A binder for this site has to cover exposed hydrophobic side chains while accommodating the acidic and basic groups scattered among them. Burying a hydrophobic patch is generally favorable, but taking water away from a charge is costly unless a partner replaces it. The surface that poses this problem is a set of strands and loops on a GCN5-related N-acetyltransferase from Clostridium.

The target sequence is: MEDFEYRYINFDNALFKQVINLRYDILFKPYGKIQKYSHDQFDSYSYHLVGIVDDNIVSYSRLTPLSGDNTVGKISNVVVHPDYNNMGIGIDMLKIHIKTSLEKKIKKIYLHARIDTIEFYKKAGFFTESSVFISDKSGLTLQKMFLKVE

The starting design, a minibinder of 73 residues, is: EVFPATPADRELFRRYPLFFHNEDDHLDLIYEDGSVLTVSKDSPEGRKALRQYQNNPELRRFNQRIREFLAQQ

Predicted complex (target, then binder):
């Protein structure tokens, strides 16, 4: 019995506690550089996309508008529970964010990808920029990537 | 739907990027033309952006009004 769906949820939704746990446990806990956090400055004005199976969140990604004229948005916190890897969930979430970006008149989306995930983002239409940096929260090298929303 | 920028707001944005501390403890600088630069807080570019923000109350208030606008959408 598997009732899977993708859904945008509000920051104050009861399910958001599961988002807080999932993004920390997968993205940051293994690297030991930060403690668990409930929210950051972006959560209150982001579109929070979840994948849900039987009331359990199994994936998450966030789309954040960052300019007053809606020209720039950021995708962050892309995570899929390891038991659900290789099922196309990550790509589906990116496609959903791209559709939302069209509807919201966002013209350019950027993100910071781990080096080992660059090919994953390219499958969704993202391209690399020349810049990389080292994340203070994970110690990983991140590659800036972008997509022009057309 | 669009931030109601005054002429003074437009002049500030023409001269200075929007300024965000990102999730990886770097700074994202978002320019009027839509370009995005990500810099360490300790880099020359990062230190310059932080000084501009610290030393310019109009810029701080403009950035805050943008964040408030985004939060009310």
């Amino acid at each position: 019995m598997e009732d899977f769906e993708y859904r945008y949820i509000n920051f104050d939704n009861a399910l958001f506690k599961q988002v807080i746990n999932l993004r920390y446990d997968i993205l940051f806990k293994p690297y030991g550089k930060i403690q668990k956090y409930s929210h950051d400055q972006f959560d209150s004005y982001s579109y929070h996309l979840v994948g849900i199976v039987d009331d359990n969140i199994v994936s998450y990604s966030r789309l954040t508008p960052l300019s007053g004229d809606n020209t720039v948005g950021k995708i962050s916190n892309v995570v899929v529970h390891p038991d659900y890897n290789n099922m196309g969930i990550g790509i589906d979430m990116l496609k959903i964010h791209i559709k939302t970006s069209l509807e919201k008149k966002i013209k350019k989306i950027y993100l910071h990808a781990r080096i080992d995930t660059i090919e994953f983002y390219k499958k969704a239409g993202f391209f690399t920029e020349s810049s990389v940096f080292i994340s203070d929260k994970s110690g990983l090298t991140l590659q800036k990537m972008f997509l022009k929303v057309e | 739907e669009v931030f109601p920028a005054t002429p003074a707001d437009r002049e500030l944005f023409r001269r200075y990027p929007l300024f965000f501390h990102n999730e990886d403890d770097h700074l994202d600088l978002i320019y009027e033309d839509g370009s995005v630069l990500t810099v360490s807080k300790d880099s020359p570019e990062g230190r310059k952006a932080l000084r501009q923000y610290q030393n310019n109350p109009e810029l701080r208030r403009f950035n805050q009004r943008i964040r408030e606008f985004l939060a009310q959408q």

All structures and outcomes here are computed predictions, with no binding measurements behind them. Each candidate carries one or two mutations in the binder and is compared with the template, meaning the best design so far. The starting design is the first template.

The first candidate combines L18A with E23K and ranks far worse. In the template, the binder's Leu18, on strand 1, rests against the target's Ser67, while its loop residue Glu23 only grazes the target's Lys137. Alanine removes most of a packing side chain, and lysine brings a positive charge near another. Either could hurt, but the candidate has no reliable pose in which to check.

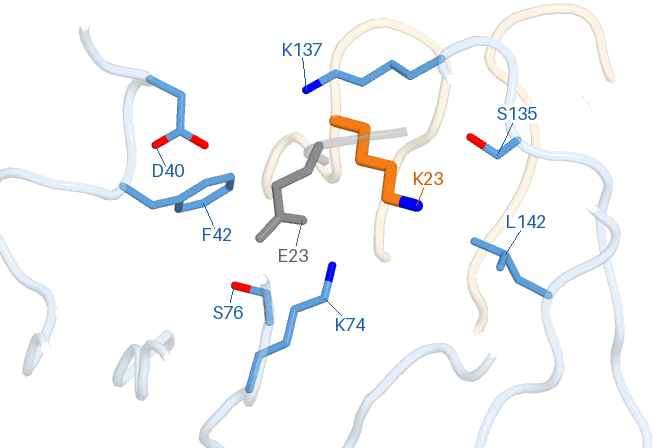
E23K is laid onto the template's pose near target Phe42, Lys74 and Lys137, with the old side chain gray, the new one orange and target residues blue. Throughout, dashed lines are the polar contacts of just the one model drawn; a bond that most other predictions lack is treated as absent in the text.

V36F, on its own, is expected to give a much weaker binder. Val36 sits on the binder's strand 3 against the target's Tyr110, and with phenylalanine there the complex cannot be modelled with confidence. Valine is compact and well suited to strands, so a likely explanation is that the ring needs more room than this contact offers.

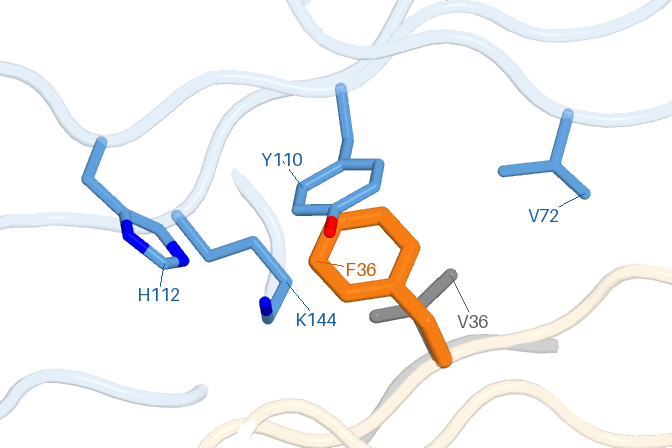
V36F is overlaid on the template's pose beside target Val72, Tyr110 and His112.

With I30M and F69L together, the modelled interface deteriorates sharply. The binder's Ile30, on strand 2, lies against the target's Leu66 and Val72, and its Phe69, on helix 3, covers the target's Gly68. Methionine is more flexible than isoleucine, and leucine lacks a flat face to lay over a glycine. No dependable pose emerges, and the two effects cannot be separated.

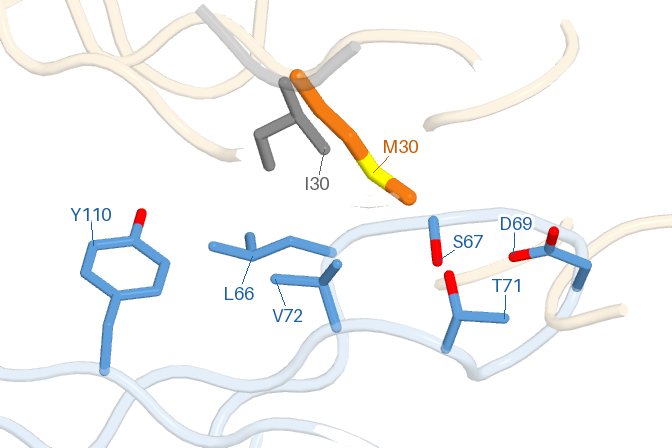
I30M is placed on the template's pose near target Leu66, Val72 and Tyr110.

Pairing E23G with I30F ranks far below the template. Glycine removes the acid near the target's Lys137 and may loosen the binder's loop, while phenylalanine may crowd the target's Leu66 and Val72. The binding geometry is left uncertain. Both replacements for Ile30 are hydrophobic, which hints that shape matters here, although each comes with a second mutation.

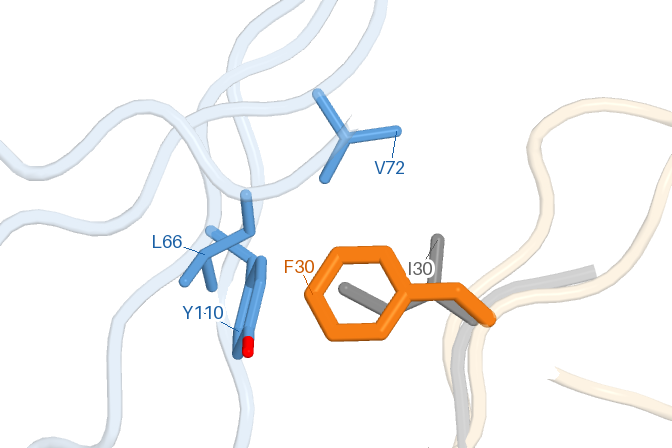
I30F is superimposed on the template's pose with target Leu66, Val72 and Tyr110.

E1L with H21R is predicted to be harmless, ranking about level with the template, which stays in place. Glu1, at the binder's tip, brushes the target's Gly68 and Asn70, and leucine makes similarly faint contacts that extend to the target's Asp69 and Lys104. On strand 1, Arg21 keeps the backbone hydrogen bond that His21 makes to the target's Gln41. A bond made by the main chain can plausibly survive a change of side chain.

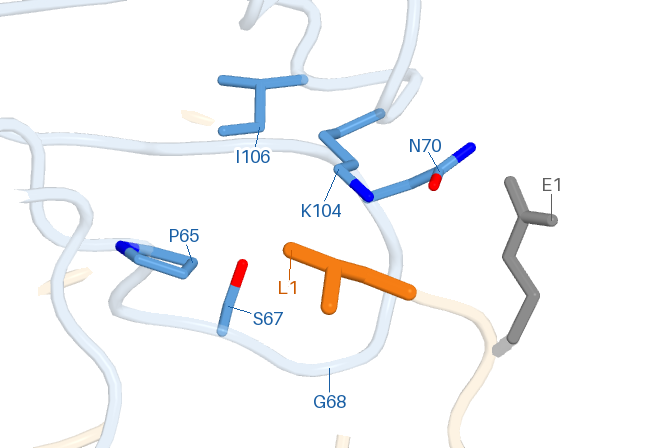
E1L is shown near target Gly68, Asn70 and Lys104, with the old binder laid onto the new pose.

The candidate carrying F20L and R67F ranks much worse. The binder's Phe20, on strand 1, touches both Phe42 and Leu66 of the target, whereas its Arg67, on helix 3, has no consistent target partner. Leucine might cover the patch less well, or replacing a charged helix residue with a ring might disturb the binder itself. Without a trustworthy pose, the cause remains open.

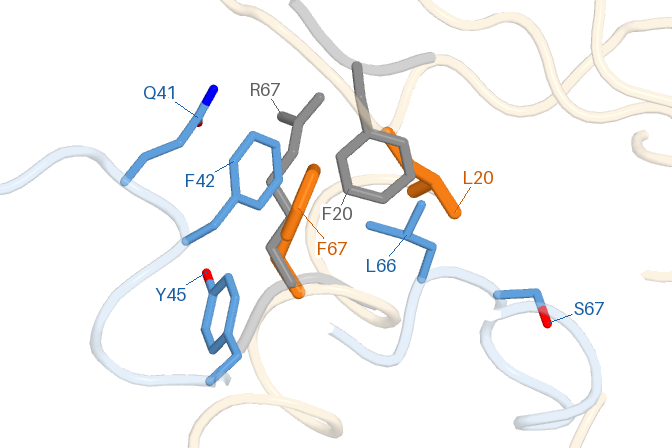
F20L and R67F are shown with target Phe42, Tyr45 and Leu66.

F20W plus D28L is predicted to be very harmful. Tryptophan enlarges the ring facing the target's Phe42 and Leu66. Asp28, on the binder's strand 2, forms a salt bridge with the target's Lys74 and both touches and hydrogen-bonds to the target's Tyr110. Leucine has a similar branched shape but can make neither polar interaction. That loss is a reasonable suspect, though the candidate yields no clear pose and tryptophan may contribute.

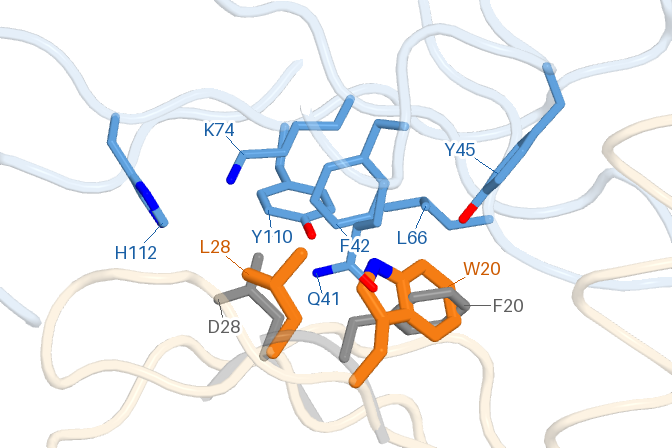
D28L and F20W are laid onto the template's pose among target Phe42, Leu66, Lys74 and Tyr110.

E23K returns alongside L70D, and the result is expected to be a far weaker binder. Leu70, on the binder's helix 3, nestles against the target's Tyr45, Pro65 and Leu66. Aspartate would put a charge on this largely nonpolar patch, probably at a high cost in lost hydration. The charge reversal near the target's Lys137 may also matter, and the binder cannot be placed reliably.

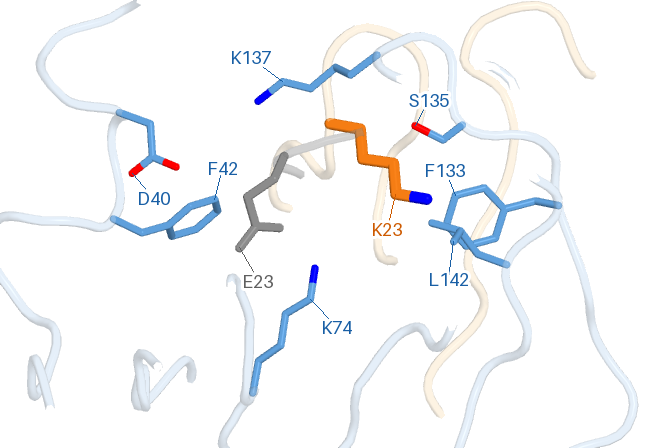
E23K is overlaid on the template's pose near target Phe42, Lys74, Ser135 and Lys137.

Combining F20Y with D24Y makes the modelled interface deteriorate severely. The first mutation adds a hydroxyl to the ring beside the target's Phe42 and Leu66. The second puts a large aromatic group into a binder loop where Asp24 only skims the target's Asp136 and Lys137. That is the bigger chemical change, but with no convincing pose this pair cannot tell us which tyrosine is responsible.

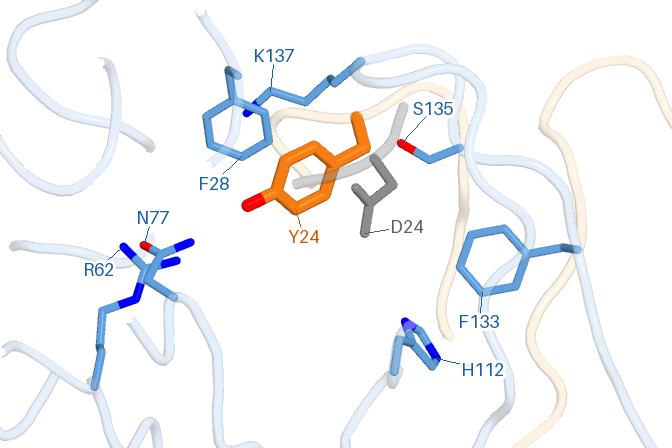
D24Y is placed on the template's pose near target His112, Phe133, Ser135 and Lys137.

D28A with L70I ranks far worse. Alanine gives up the carboxylate that engages the target's Lys74 and Tyr110. Isoleucine remains hydrophobic opposite the target's Tyr45, Pro65 and Leu66, but it branches closer to the backbone, which changes its shape and suits a helix less well. Either could account for the lack of a settled pose.

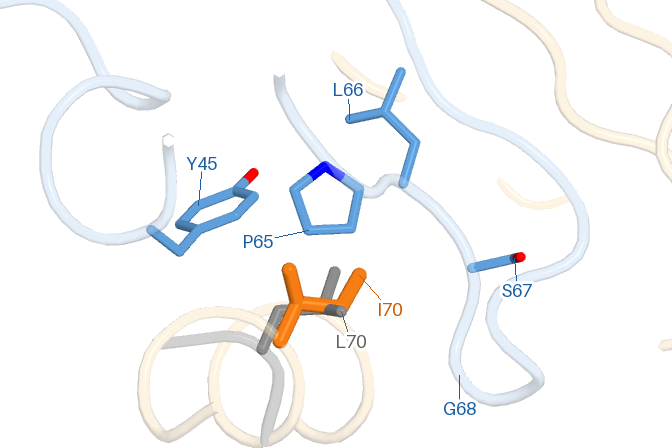
L70I is superimposed on the template's pose beside target Tyr45, Pro65 and Leu66.

E1Q together with D25G ranks better, and this candidate becomes the template. Asp25, on the binder's strand 2, presses against the target's Asp136, placing two negative charges close together. Glycine removes that pairing and only lightly touches the target's Asp136 and Lys137. Meanwhile, Gln1 gains a backbone hydrogen bond to the target's Asn70.

Elsewhere, the binder's His26 gains a hydrogen bond to the backbone of the target's Ile134, while its Ala71 loses contact with the target's Tyr45. Relief of charge repulsion is an attractive explanation for the gain, but neither mutation is tested alone.

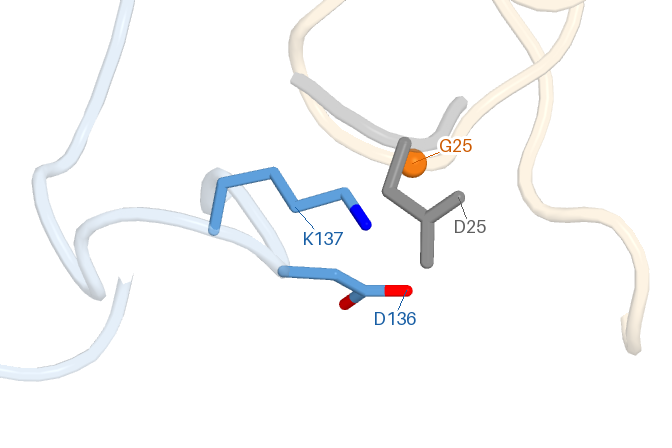
D25G is shown next to target Asp136 and Lys137.

On this template, L18T with D28L is predicted to be strongly harmful. Threonine is shorter and more polar than the leucine lying against the target's Ser67, and Leu28 again cannot bond to the target's Lys74 or Tyr110. No credible pose results. Every candidate lacking Asp28 has so far fared badly, which suggests that the acid matters, despite the accompanying mutations.

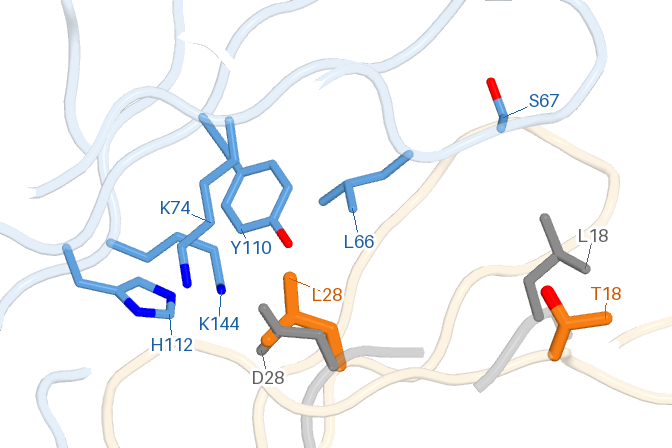
D28L and L18T are laid onto the template's pose with target Ser67, Lys74 and Tyr110.

The single mutation F3Y ranks far below the template. Phe3, in the binder's opening loop, lies on the target's Gly68, and their backbones share a hydrogen bond. Tyrosine adds only a hydroxyl, yet the complex is no longer confidently modelled. The hydroxyl may lack room or a partner, but the contacts do not explain so large an effect.

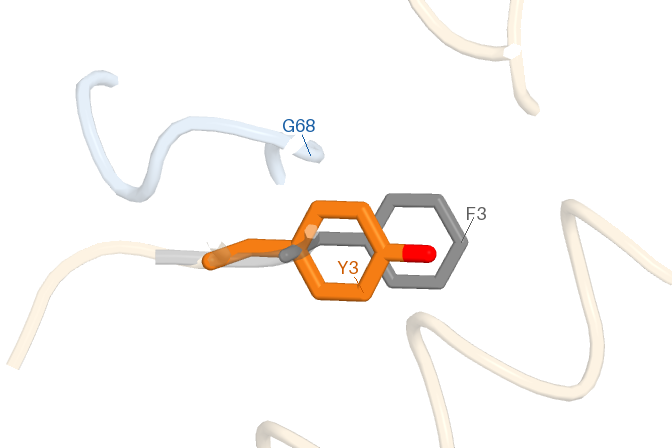
F3Y is shown beside target Gly68.

F20I and L37R together are expected to make a stronger binder, and both enter the template. Ile20 still meets the target's Phe42 but gives up the contact with its Leu66. Position 37, on the binder's strand 3, has no regular target contact as either leucine or arginine, and the binder's Thr38 stops packing against the target's His112. These losses do not explain the improvement. Isoleucine's preference for strands or an effect of arginine on the binder's own surface might contribute.

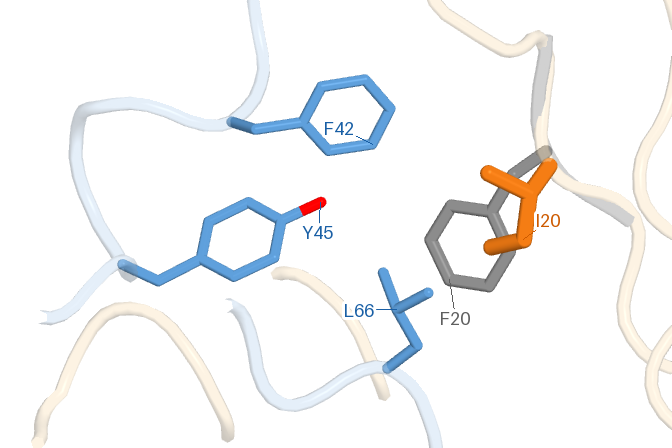
F20I is shown with target Phe42, Tyr45 and Leu66.

When D28L is paired with L70V, the modelled interface deteriorates greatly. Leucine once more removes the partner of the target's Lys74 and Tyr110, while the shorter valine would reach less far toward the target's Tyr45, Pro65 and Leu66. The pose is unresolved. A polar anchor and a hydrophobic one are probably weakened at once, in unknown proportions.

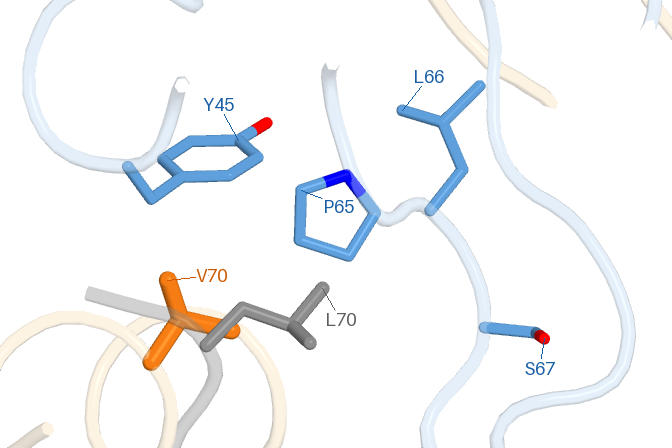
L70V is overlaid on the template's pose near target Tyr45, Pro65 and Leu66.

I20Y, made alone, is predicted to be helpful and is carried into the template. The binder's Tyr20 spans the target's Phe42 and Leu66, as phenylalanine does in the starting design, and adds a hydrogen bond to the backbone of that Leu66. Tyrosine seems to suit the spot because it offers both a ring for packing and a polar tip.

Further away, the binder's Asp24 now meets the target's Leu142, its Thr38 regains packing with the target's His112, and its Lys41 forms a salt bridge with the target's Asp136. This result casts suspicion on D24Y in the earlier pairing with F20Y, although the template has changed since then.

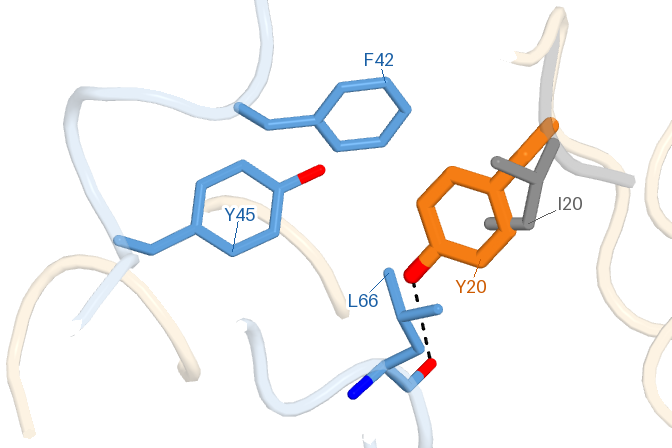
I20Y is shown with target Phe42, Tyr45 and Leu66.

G34A leaves the ranking essentially unchanged and is not adopted. Gly34, on the binder's strand 3, makes a backbone hydrogen bond to the target's Lys108. With alanine, that bond gives way to glancing contacts with the target's Thr71, Val72 and Lys108. A methyl group apparently fits, and the bond does not seem essential.

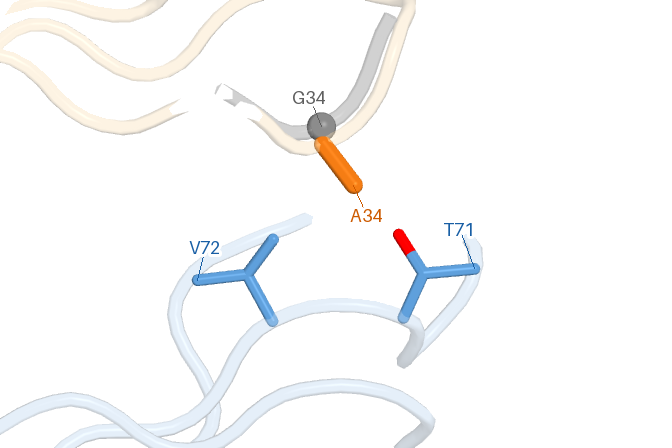
G34A is shown near target Thr71 and Val72.

G34Q with R67F ranks far worse. Gln34 trades the backbone hydrogen bond for packing against the target's Thr71, Val72 and Lys108, and Phe67 settles against the target's Tyr45, which Arg67 hardly reaches. However, the binder's Tyr20 and Glu23 both lose their packing with the target's Phe42, and its Asp24 loses the target's Leu142. The larger side chains may shift the binder, gaining local contacts at the expense of more useful ones. R67F appears in two poorly ranked candidates but is never isolated.

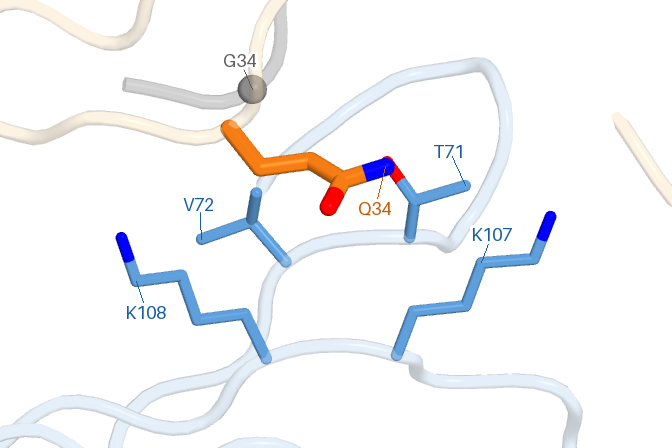
G34Q is shown with target Thr71, Val72, Lys107 and Lys108.

The best design overall is the template produced by I20Y. Relative to the start it carries E1Q, F20Y, D25G and L37R, and it ranks far better, with a confidently modelled interface.

Its sequence is: QVFPATPADRELFRRYPLFYHNEDGHLDLIYEDGSVRTVSKDSPEGRKALRQYQNNPELRRFNQRIREFLAQQ

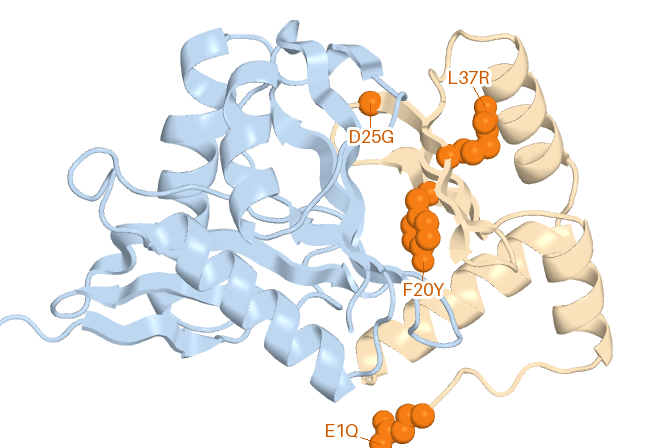
The final complex is shown with the target pale blue, the binder pale orange and the side chains that differ from the start as orange spheres.

The predictions favor a binder that covers the target's hydrophobic patches with closely fitted side chains. Binder position 20 does best with tyrosine, which reaches the target's Phe42 and Leu66 and bonds to the latter's backbone. The favored design also keeps Phe3 on the target's Gly68 and compact Val36 on the target's Tyr110 and Phe146, two choices supported by single mutations. Paired mutations give less direct support to Leu18 at the target's Ser67, Ile30 at the target's Leu66 and Val72, and Leu70 at the target's Tyr45, Pro65 and Leu66.

Around this packing, the predictions favor matched polar groups. The binder's Asp28 pairs with the target's Lys74 and Tyr110, and its Thr38 hydrogen-bonds to the target's His112 and Lys144. In the final model the binder's acidic loop is engaged too, with Glu23 forming salt bridges to the target's Arg62 and Lys74, and Asp24 bonding to the target's Ser135. Near the target's Asp136, the favored binder has small, uncharged Gly25 and positive Lys41. The changes to avoid are tyrosine at binder position 3 and a bulky ring at 36, and probably also an acid at 25 or 70, large side chains at 24 or 34, and loss of the acids at 23 and 28.